The nanobody studied here covers a stretch of β-strands on its target, together with the adjoining loops and part of a helix. The surface mixes charged side chains with hydrophobic patches, and it belongs to the UPF0235 protein HUU18_09860 from Phycisphaerae.

Target sequence: MGDKSGESRGDTRPGGCRIALRVVPGSRRDSIVGWLGERLKVKIAAPPQDGRANQGVIRLLARALGVSEKSVTIINGEHMPEKVVEIAGVDPAWARQRLEGEMSRG

Starting nanobody: QVQLAESGGGLVQPGGSLRLSCSASGGISILSLVGWYRQAPGKQRELVASILIHGSGATNYADSVKGRFTISRDNVEKRVYLEMNNLKPEDTAVYYCNALRGIEDYWGQGTQVTVSS

Predicted structure:
Amino acid sequence: MGDKSGESRGDTRPGGCRIALRVVPGSRRDSIVGWLGERLKVKIAAPPQDGRANQGVIRLLARALGVSEKSVTIINGEHMPEKVVEIAGVDPAWARQRLEGEMSRG
Amino acid sequence: QVQLAESGGGLVQPGGSLRLSCSASGGISILSLVGWYRQAPGKQRELVASILIHGSGATNYADSVKGRFTISRDNVEKRVYLEMNNLKPEDTAVYYCNALRGIEDYWGQGTQVTVSS
């Protein structure tokens, strides 16, 4: 079985992935709900004011993926429920499996 | 999977304008974010502009292009455009369309933009 990651032709970012999100109000706890069309639906308990919801997103994803919060950056939609995050140092295929595993806890 | 096609590149004098176009097999409505990246020889690929496809349509621009470039989409969700005005020699690069669907990235093959007197 091959264990080599393929070399990109320079058209992908090394060591990172991006995830399109839909952020909705949660109950008492933040959670990864599932794919909603082309976005990962997440529930965030913190309100949107003063960046608190964004910090909830960062913590949720960092915890789910086992990375530092500093590795998670909101790169689009900072003030909107539709966001894109970038996660440094994480392979997209691996991240997908981890995130989907978190969904079964619903 | 999703295939992206760019068009609209070319040779233009400083101060000129170009409009790049990106289309996606299956349309852009199945995508989350569409953007333009550029890569000059010997440099890393960098973001130029991006637009959220659903929701607010929020845009993002590199500081070096703010006020000169505009990203937009057509109303029938078939294409994303990059209107490039007041072009400068430092804008010379291969421009790539990029699309995100959930966690999956797709890239076009690129279109050359050359700004030279």

All structures and binding outcomes here come from computation, not measurement. Numbering runs sequentially along each chain rather than following an antibody scheme. Substituted residues are always the binder's, and the partners they contact are the target's. Each candidate is built on and compared with the baseline, the best design so far.

The first candidate is p.Leu33Ile/p.Ser56Pro/p.Asp105Asn. Leu33 in CDR1 rests on Asn76 and Val84, Ser56 in CDR2 touches Met80, and Asp105 in CDR3 forms a salt bridge with Arg18. Computed binding goes down sharply. No reliable pose emerges, so losing the charge pair is only one possible cause.

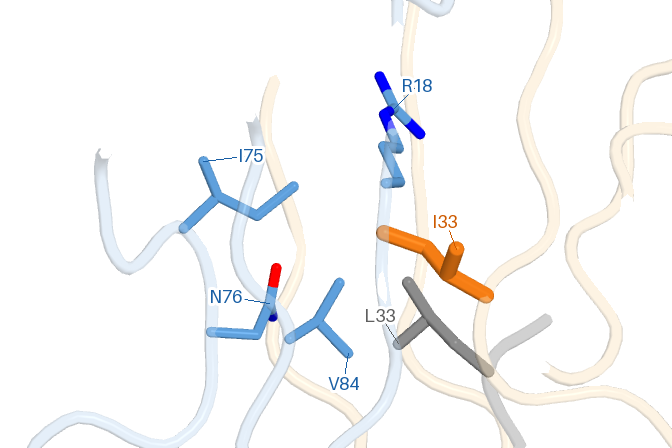
Close-up of p.Leu33Ile with Arg18, Asn76 and Val84, showing the old side chain in gray, the new in orange and target residues in blue. Throughout, dashed lines are the polar contacts of just the one model drawn; only those that persist from model to model count as bonds in the text.

In p.Leu33Ile/p.Ile103Leu, the same CDR1 substitution joins one at CDR3's Ile103, which nestles among Cys17, Ile19, Trp35, Ala95 and Arg96. The predicted loss is large, and the complex cannot be modelled with confidence. Both swaps only move a branch point, so shape may matter as much as hydrophobicity.

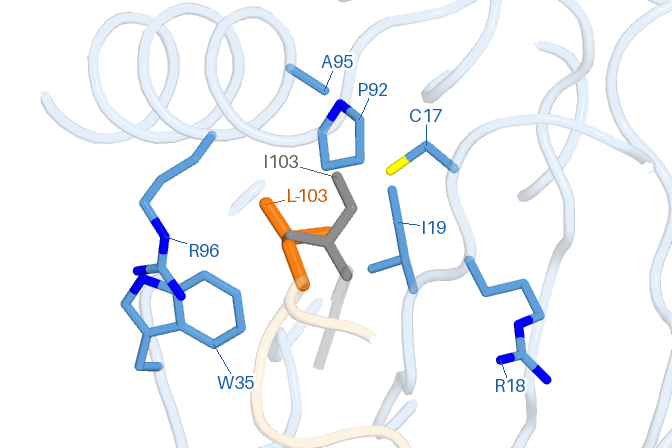
The p.Ile103Leu substitution near Cys17, Ile19, Trp35 and Arg96.

Next, p.Leu33Ile/p.Asn98Ser also shortens CDR3's Asn98, a hydrogen-bond partner of Arg18. This is predicted to weaken binding greatly, again without a dependable pose. Suspicion falls on the recurring Ile33, whose β-branch may fit poorly, though it is never tested alone.

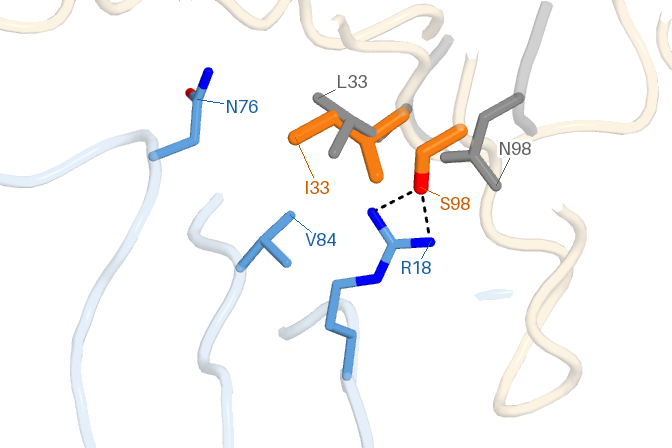
The p.Leu33Ile/p.Asn98Ser pair with Arg18, Asn76 and Val84.

With p.Ile30Arg/p.Ile103Ser/p.Asp105Trp, a CDR1 residue that only grazes Glu38 changes along with the packed Ile103 and salt-bridged Asp105. The set is predicted to be strongly deleterious. Its placement is uncertain, but giving up hydrophobic packing and a charge pair together is plausibly costly.

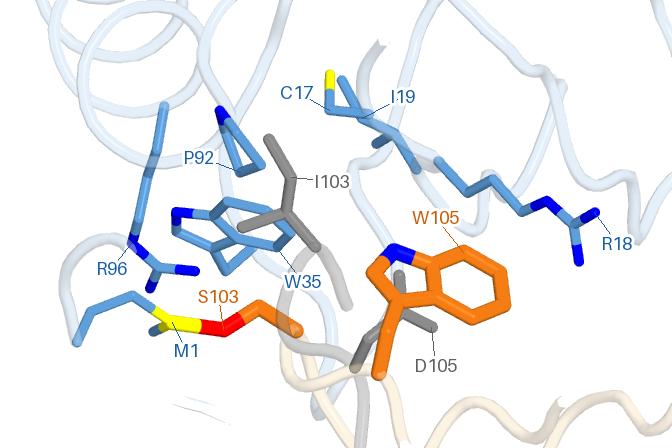
The p.Ile103Ser/p.Asp105Trp pair near Arg18, Trp35 and Arg96.

Candidate p.Ser32Gly/p.Leu100Lys alters Ser32 in CDR1, which hydrogen-bonds to the backbone of Glu38 and through its own backbone to Arg39, and Leu100 in CDR3, which lies against Arg18, Ala20 and Val84. Computed binding falls steeply, with no trustworthy pose. Lysine would bring positive charge beside Arg18, while glycine could loosen the loop.

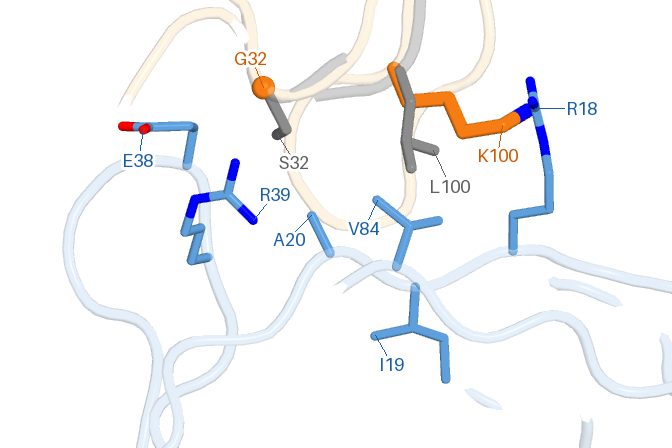
The p.Ser32Gly/p.Leu100Lys variant laid onto the earlier pose, with Arg18, Ala20, Glu38 and Arg39.

In p.Ser50Phe/p.Ala58Leu/p.Asp105Ala, Asp105 changes alongside two CDR2 residues: Ser50 hydrogen-bonds to Asn76, and Ala58 brushes it. A large predicted loss follows, and the binder finds no convincing position. Crowding around Asn76 and the missing salt bridge could each contribute.

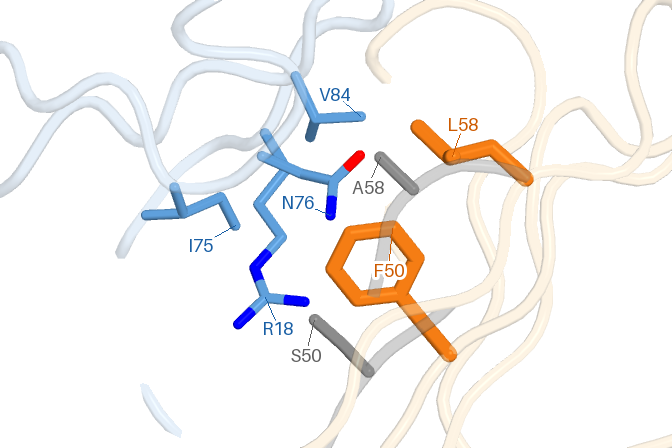
The p.Ser50Phe/p.Ala58Leu pair near Ile75, Asn76 and Val84.

The set p.Ser32Arg/p.Leu52Val/p.Glu104Leu replaces Ser32, CDR2's Leu52, which sits on Asn76 and Glu82, and CDR3's Glu104, which pairs with Arg96. It is predicted to weaken binding severely. Without a credible pose I can only suggest that arginine is unwelcome beside Arg39, or that valine reaches too little of the surface.

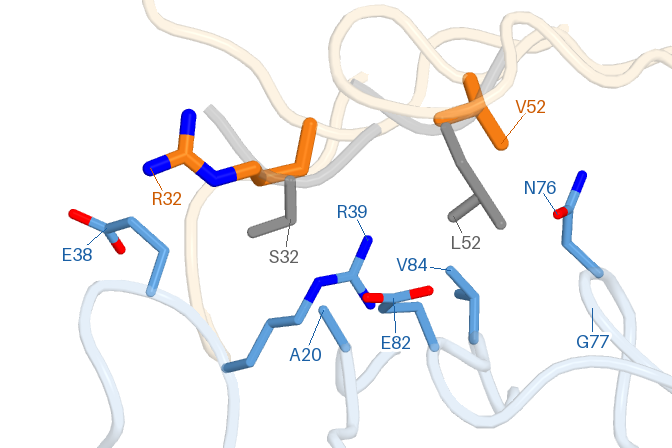
The p.Ser32Arg/p.Leu52Val pair with Glu38, Arg39, Asn76 and Glu82.

In p.Leu31Ala/p.Leu52Tyr/p.Ile103Val, CDR1's Leu31 has only a glancing contact with Glu38, whereas Leu52 and Ile103 are well engaged. Computed binding drops a long way, and the pose is unresolved. Tyrosine may overfill one site while valine underfills the other.

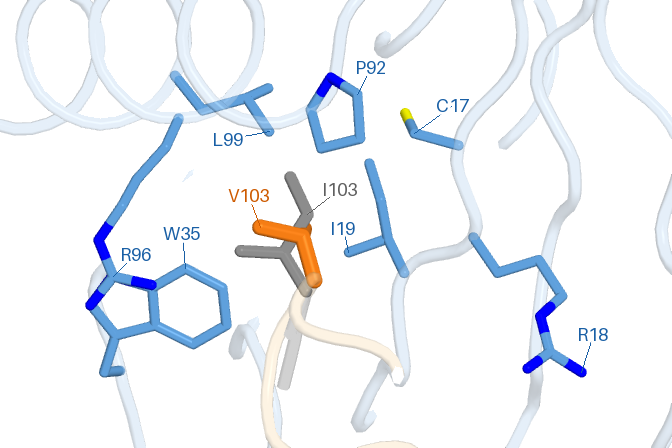
The p.Ile103Val substitution laid onto the earlier pose, near Ile19, Trp35 and Arg96.

Candidate p.Leu52Trp/p.His54Gln/p.Leu100Phe changes both packed leucines and CDR2's His54, which leans on Glu38. The prediction is strongly deleterious, with no settled pose. Aromatic rings may be too bulky for the spaces the leucines occupy.

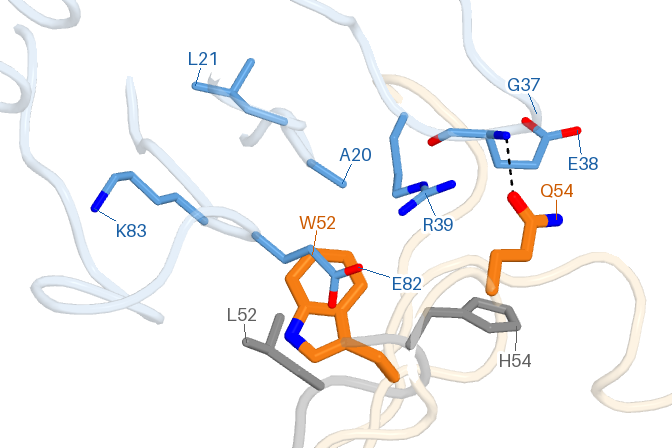
The p.Leu52Trp/p.His54Gln pair near Glu38, Arg39 and Glu82.

Then p.Ile30Ser/p.Ser32Ala/p.Ile103Met revisits the peripheral Ile30, the hydrogen-bonding Ser32 and the enclosed Ile103. It is predicted to be neutral, and the baseline stands. Ala32 keeps the backbone bond to Arg39, suggesting that the hydroxyl is dispensable. Met103 trades Cys17 for Leu99 and retains the other contacts, probably because its flexible hydrophobic chain adapts to the pocket.

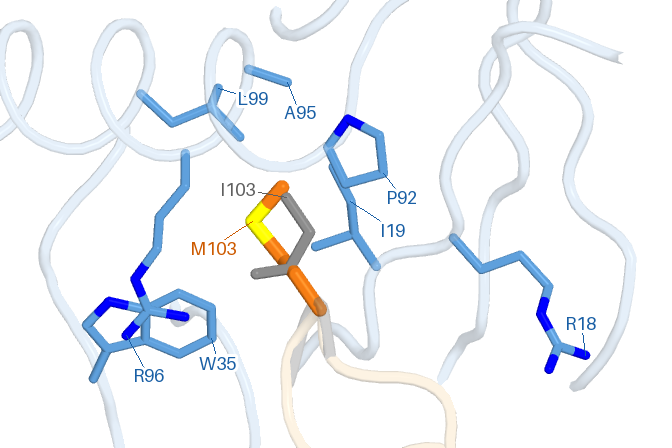
The p.Ile103Met substitution among Ile19, Trp35, Ala95, Arg96 and Leu99.

Candidate p.Ile30His/p.Ser32Ala/p.Leu33Glu works entirely within CDR1, where the old residues meet Glu38, Arg39, Asn76 and Val84. It is predicted to strengthen binding and becomes the baseline. In a shifted pose, Glu33 forms a salt bridge with Arg18 and a hydrogen bond to Asn76 while still touching Val84. Ala32 settles against Glu38 and Arg39, and His30 stays marginal. Glutamate seems suited to this partly polar site, although the credit belongs to the set.

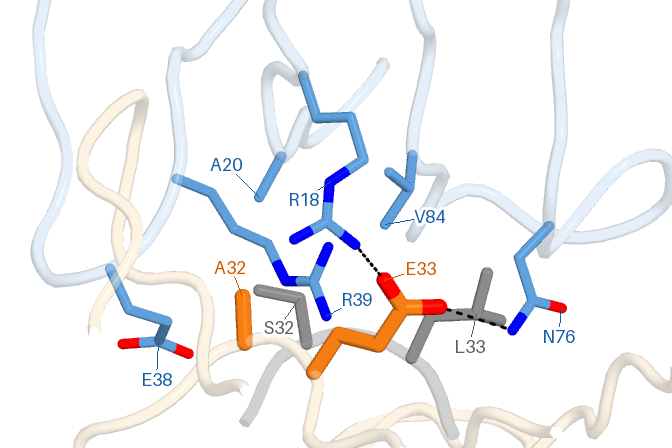
The p.Ser32Ala/p.Leu33Glu pair with Arg18, Glu38, Arg39, Asn76 and Val84.

In p.Glu33Ala/p.Ser50Tyr/p.Ile103Ser, that glutamate is replaced along with Ser50, now scarcely touching Asn76, and the pocket-filling Ile103. The predicted loss is large. Ala33 loses its polar contacts, and Ser103 hydrogen-bonds to Arg96 but leaves Cys17, Ile19 and Ala95. New packing by Tyr50 on Ile75 and Val84 apparently cannot compensate.

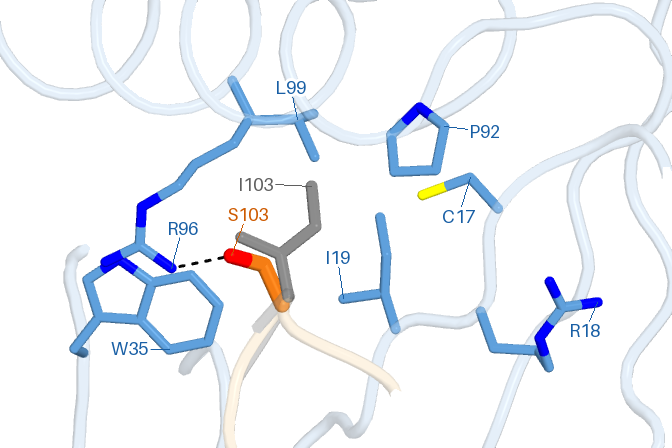
The p.Ile103Ser substitution near Cys17, Ile19, Trp35 and Arg96.

Next comes p.Ala58Trp/p.Leu100Met/p.Gly102Ile. Ala58 bonds through its backbone to Asn76, Leu100 covers Arg18, Ala20 and Val84, and CDR3's Gly102 pairs backbone to backbone with Ala20 and Glu38. Computed binding goes down heavily. Ile102 keeps that pairing and adds contact with Trp35, but the pose shifts and the binder's Ile103 loses Trp35. Trp58 gives up the Asn76 bond, and Met100 exchanges Ala20 for Ile19. The added bulk probably unseats neighbouring contacts.

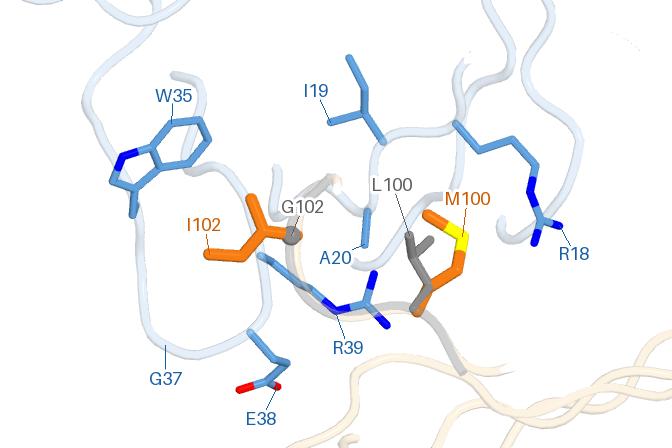
The p.Leu100Met/p.Gly102Ile pair with Arg18, Ala20, Trp35 and Glu38.

Candidate p.His54Val/p.Glu104Ser replaces the histidine against Glu38 and the glutamate paired with Arg96. The result is a predicted gain, and it is carried forward. The pose shifts, Val54 lies against Glu82, and the binder's Leu52 takes over Met80 from its Ser56. Ser104 hydrogen-bonds to Arg96. That salt bridge therefore looks expendable, and a better seating of CDR2 may explain the gain.

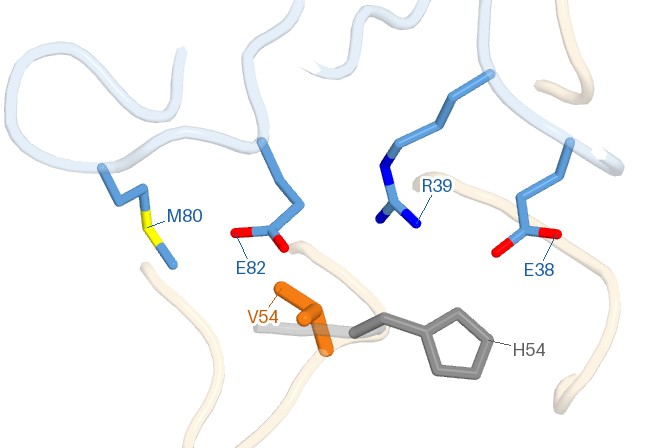
The p.His54Val substitution with Glu38, Met80 and Glu82.

In p.Ser50Tyr/p.Leu100Ile/p.Asp105Ala, the old residues supply a hydrogen bond to Asn76, packing over Ala20 and its neighbours, and a salt bridge to Arg18. The combination is predicted to be highly deleterious. Ile100 loses Ala20, Ala105 merely touches Arg18, and Tyr50 reaches the Gly77 backbone. As the pose moves, the binder's Leu52 leaves Asn76 and Met80. New salt bridges to Glu38 and Arg39 seem a poor exchange for the original fit.

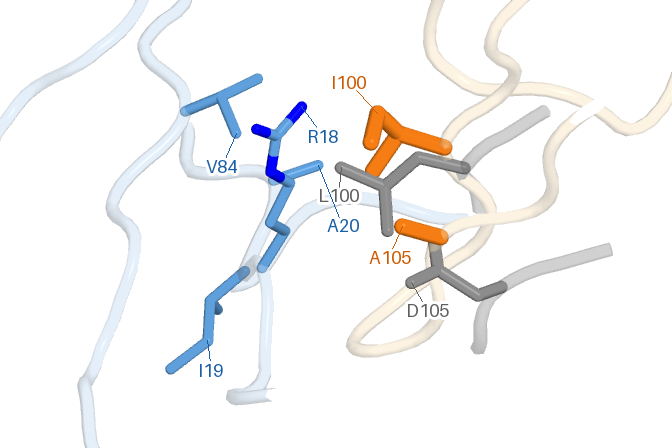
The p.Leu100Ile/p.Asp105Ala pair with Arg18, Ala20 and Val84.

The set p.Leu52Gln/p.Ala58Asp/p.Leu100Phe alters Leu52 on Asn76 and Met80, Ala58 beside Asn76, and Leu100 over Ala20. Computed binding falls far, and no pose is reliable. Polar side chains may disrupt CDR2 packing, and phenylalanine may again be too large.

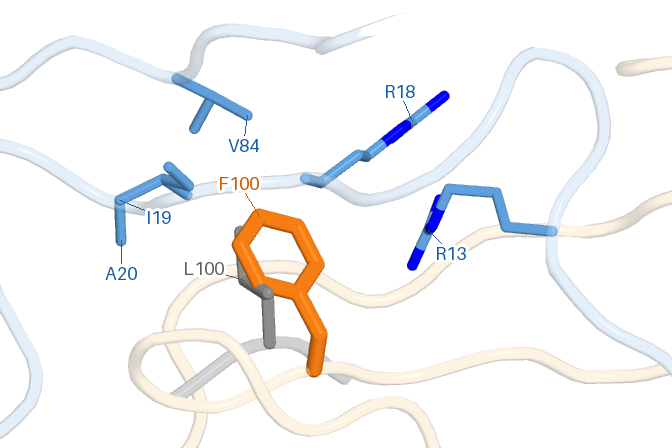
The p.Leu100Phe substitution near Arg18, Ala20 and Val84.

With p.Glu33Tyr/p.Val54His/p.Ala58Ser, the residues at stake are Glu33, now contacting Asn76 and Val84, Val54 on Glu82, and the backbone-bonded Ala58. This is predicted to weaken binding, though less drastically. Tyr33 lies on Ile75 and Val84 without bonding to Asn76, while Ser58 adds a bond there. His54 returns to Glu38 and the binder's Leu52 loses Met80, consistent with valine favoring the better CDR2 arrangement.

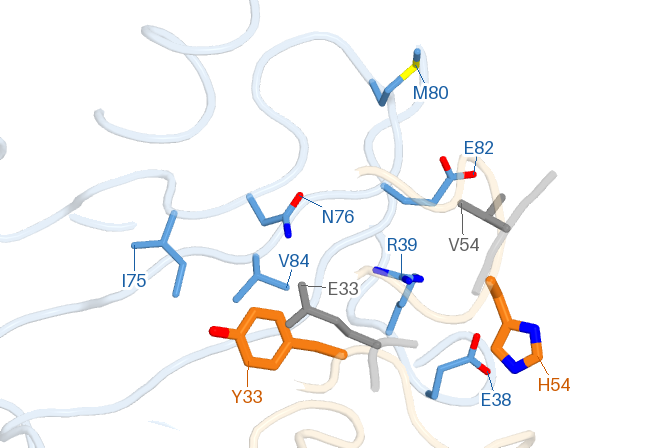
The p.Glu33Tyr/p.Val54His pair with Glu38, Asn76, Glu82 and Val84.

Candidate p.Ser50Pro/p.Ser56Met/p.Asn98Trp replaces hydrogen-bond partners of Asn76 and Arg18, at positions 50 and 98 respectively, plus Ser56, which now has no lasting contact. It is predicted to be beneficial and becomes the baseline. Pro50 fits against Asn76, Trp98 lies on Arg18, and Met56 remains unengaged. In the binder's framework, Tyr37 trades its Arg18 bond for Pro14, and Arg45 meets Arg13. An indole against arginine could offer a cation–π interaction, though no substitution is isolated.

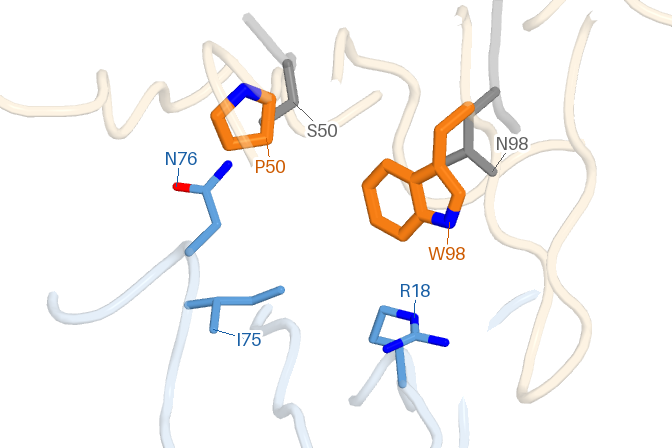
The p.Ser50Pro/p.Asn98Trp pair with Arg18, Ile75 and Asn76.

In p.Ile51Leu/p.Val54Ile/p.Ser104Ala, CDR2's Ile51 skims Asn76, Val54 rests on Glu82, and Ser104 now only brushes Arg96. Computed binding is essentially unchanged, so the baseline stays. Leu51 remains marginal, Ile54 keeps Glu82, and Ala104 makes no steady contact, suggesting that these positions tolerate small changes.

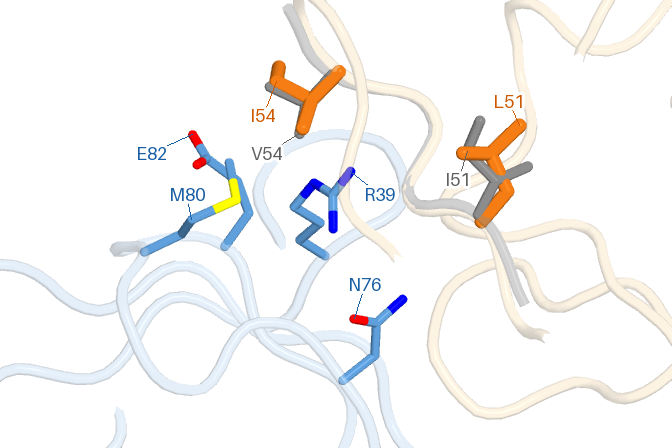
The p.Ile51Leu/p.Val54Ile pair near Asn76, Met80 and Glu82.

The best design overall carries p.Ile30His/p.Ser32Ala/p.Leu33Glu, p.His54Val/p.Glu104Ser and p.Ser50Pro/p.Ser56Met/p.Asn98Trp. It is predicted to bind far more strongly than the start, with a confidently modelled interface.

Final nanobody: QVQLAESGGGLVQPGGSLRLSCSASGGISHLAEVGWYRQAPGKQRELVAPILIVGMGATNYADSVKGRFTISRDNVEKRVYLEMNNLKPEDTAVYYCWALRGISDYWGQGTQVTVSS

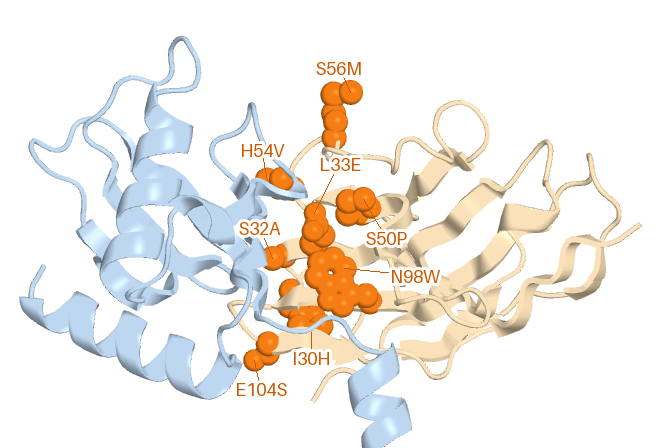
The whole final complex, with the target pale blue, the binder pale orange and side chains that differ from the start as orange spheres.

For this target, the predictions favor a CDR3 that lies close along the strands. Gly102 pairs with the target's backbone, Leu100 covers Ala20 and Val84, and isoleucine or methionine at 103 fills the pocket by Ile19 and Trp35. The target's Arg18 is best served by the binder's Asp105 and Trp98 together.

In CDR1, they favor a small residue at 32 and glutamate at 33, whose hydrogen bond to Asn76 persists after its salt bridge has gone. In CDR2, they favor compact residues at 50 and 58 around Asn76, leucine at 52, and valine or isoleucine at 54 against Glu82. Binder positions 30, 56 and 104 appear more forgiving.

The predictions argue against aromatic bulk at binder positions 50, 52, 58 and 100, a side chain at 102, shrinking 103, isoleucine at 33, and removing the charge at 105. Each of these was tried only alongside other substitutions, so the warnings rest on combinations rather than individual effects.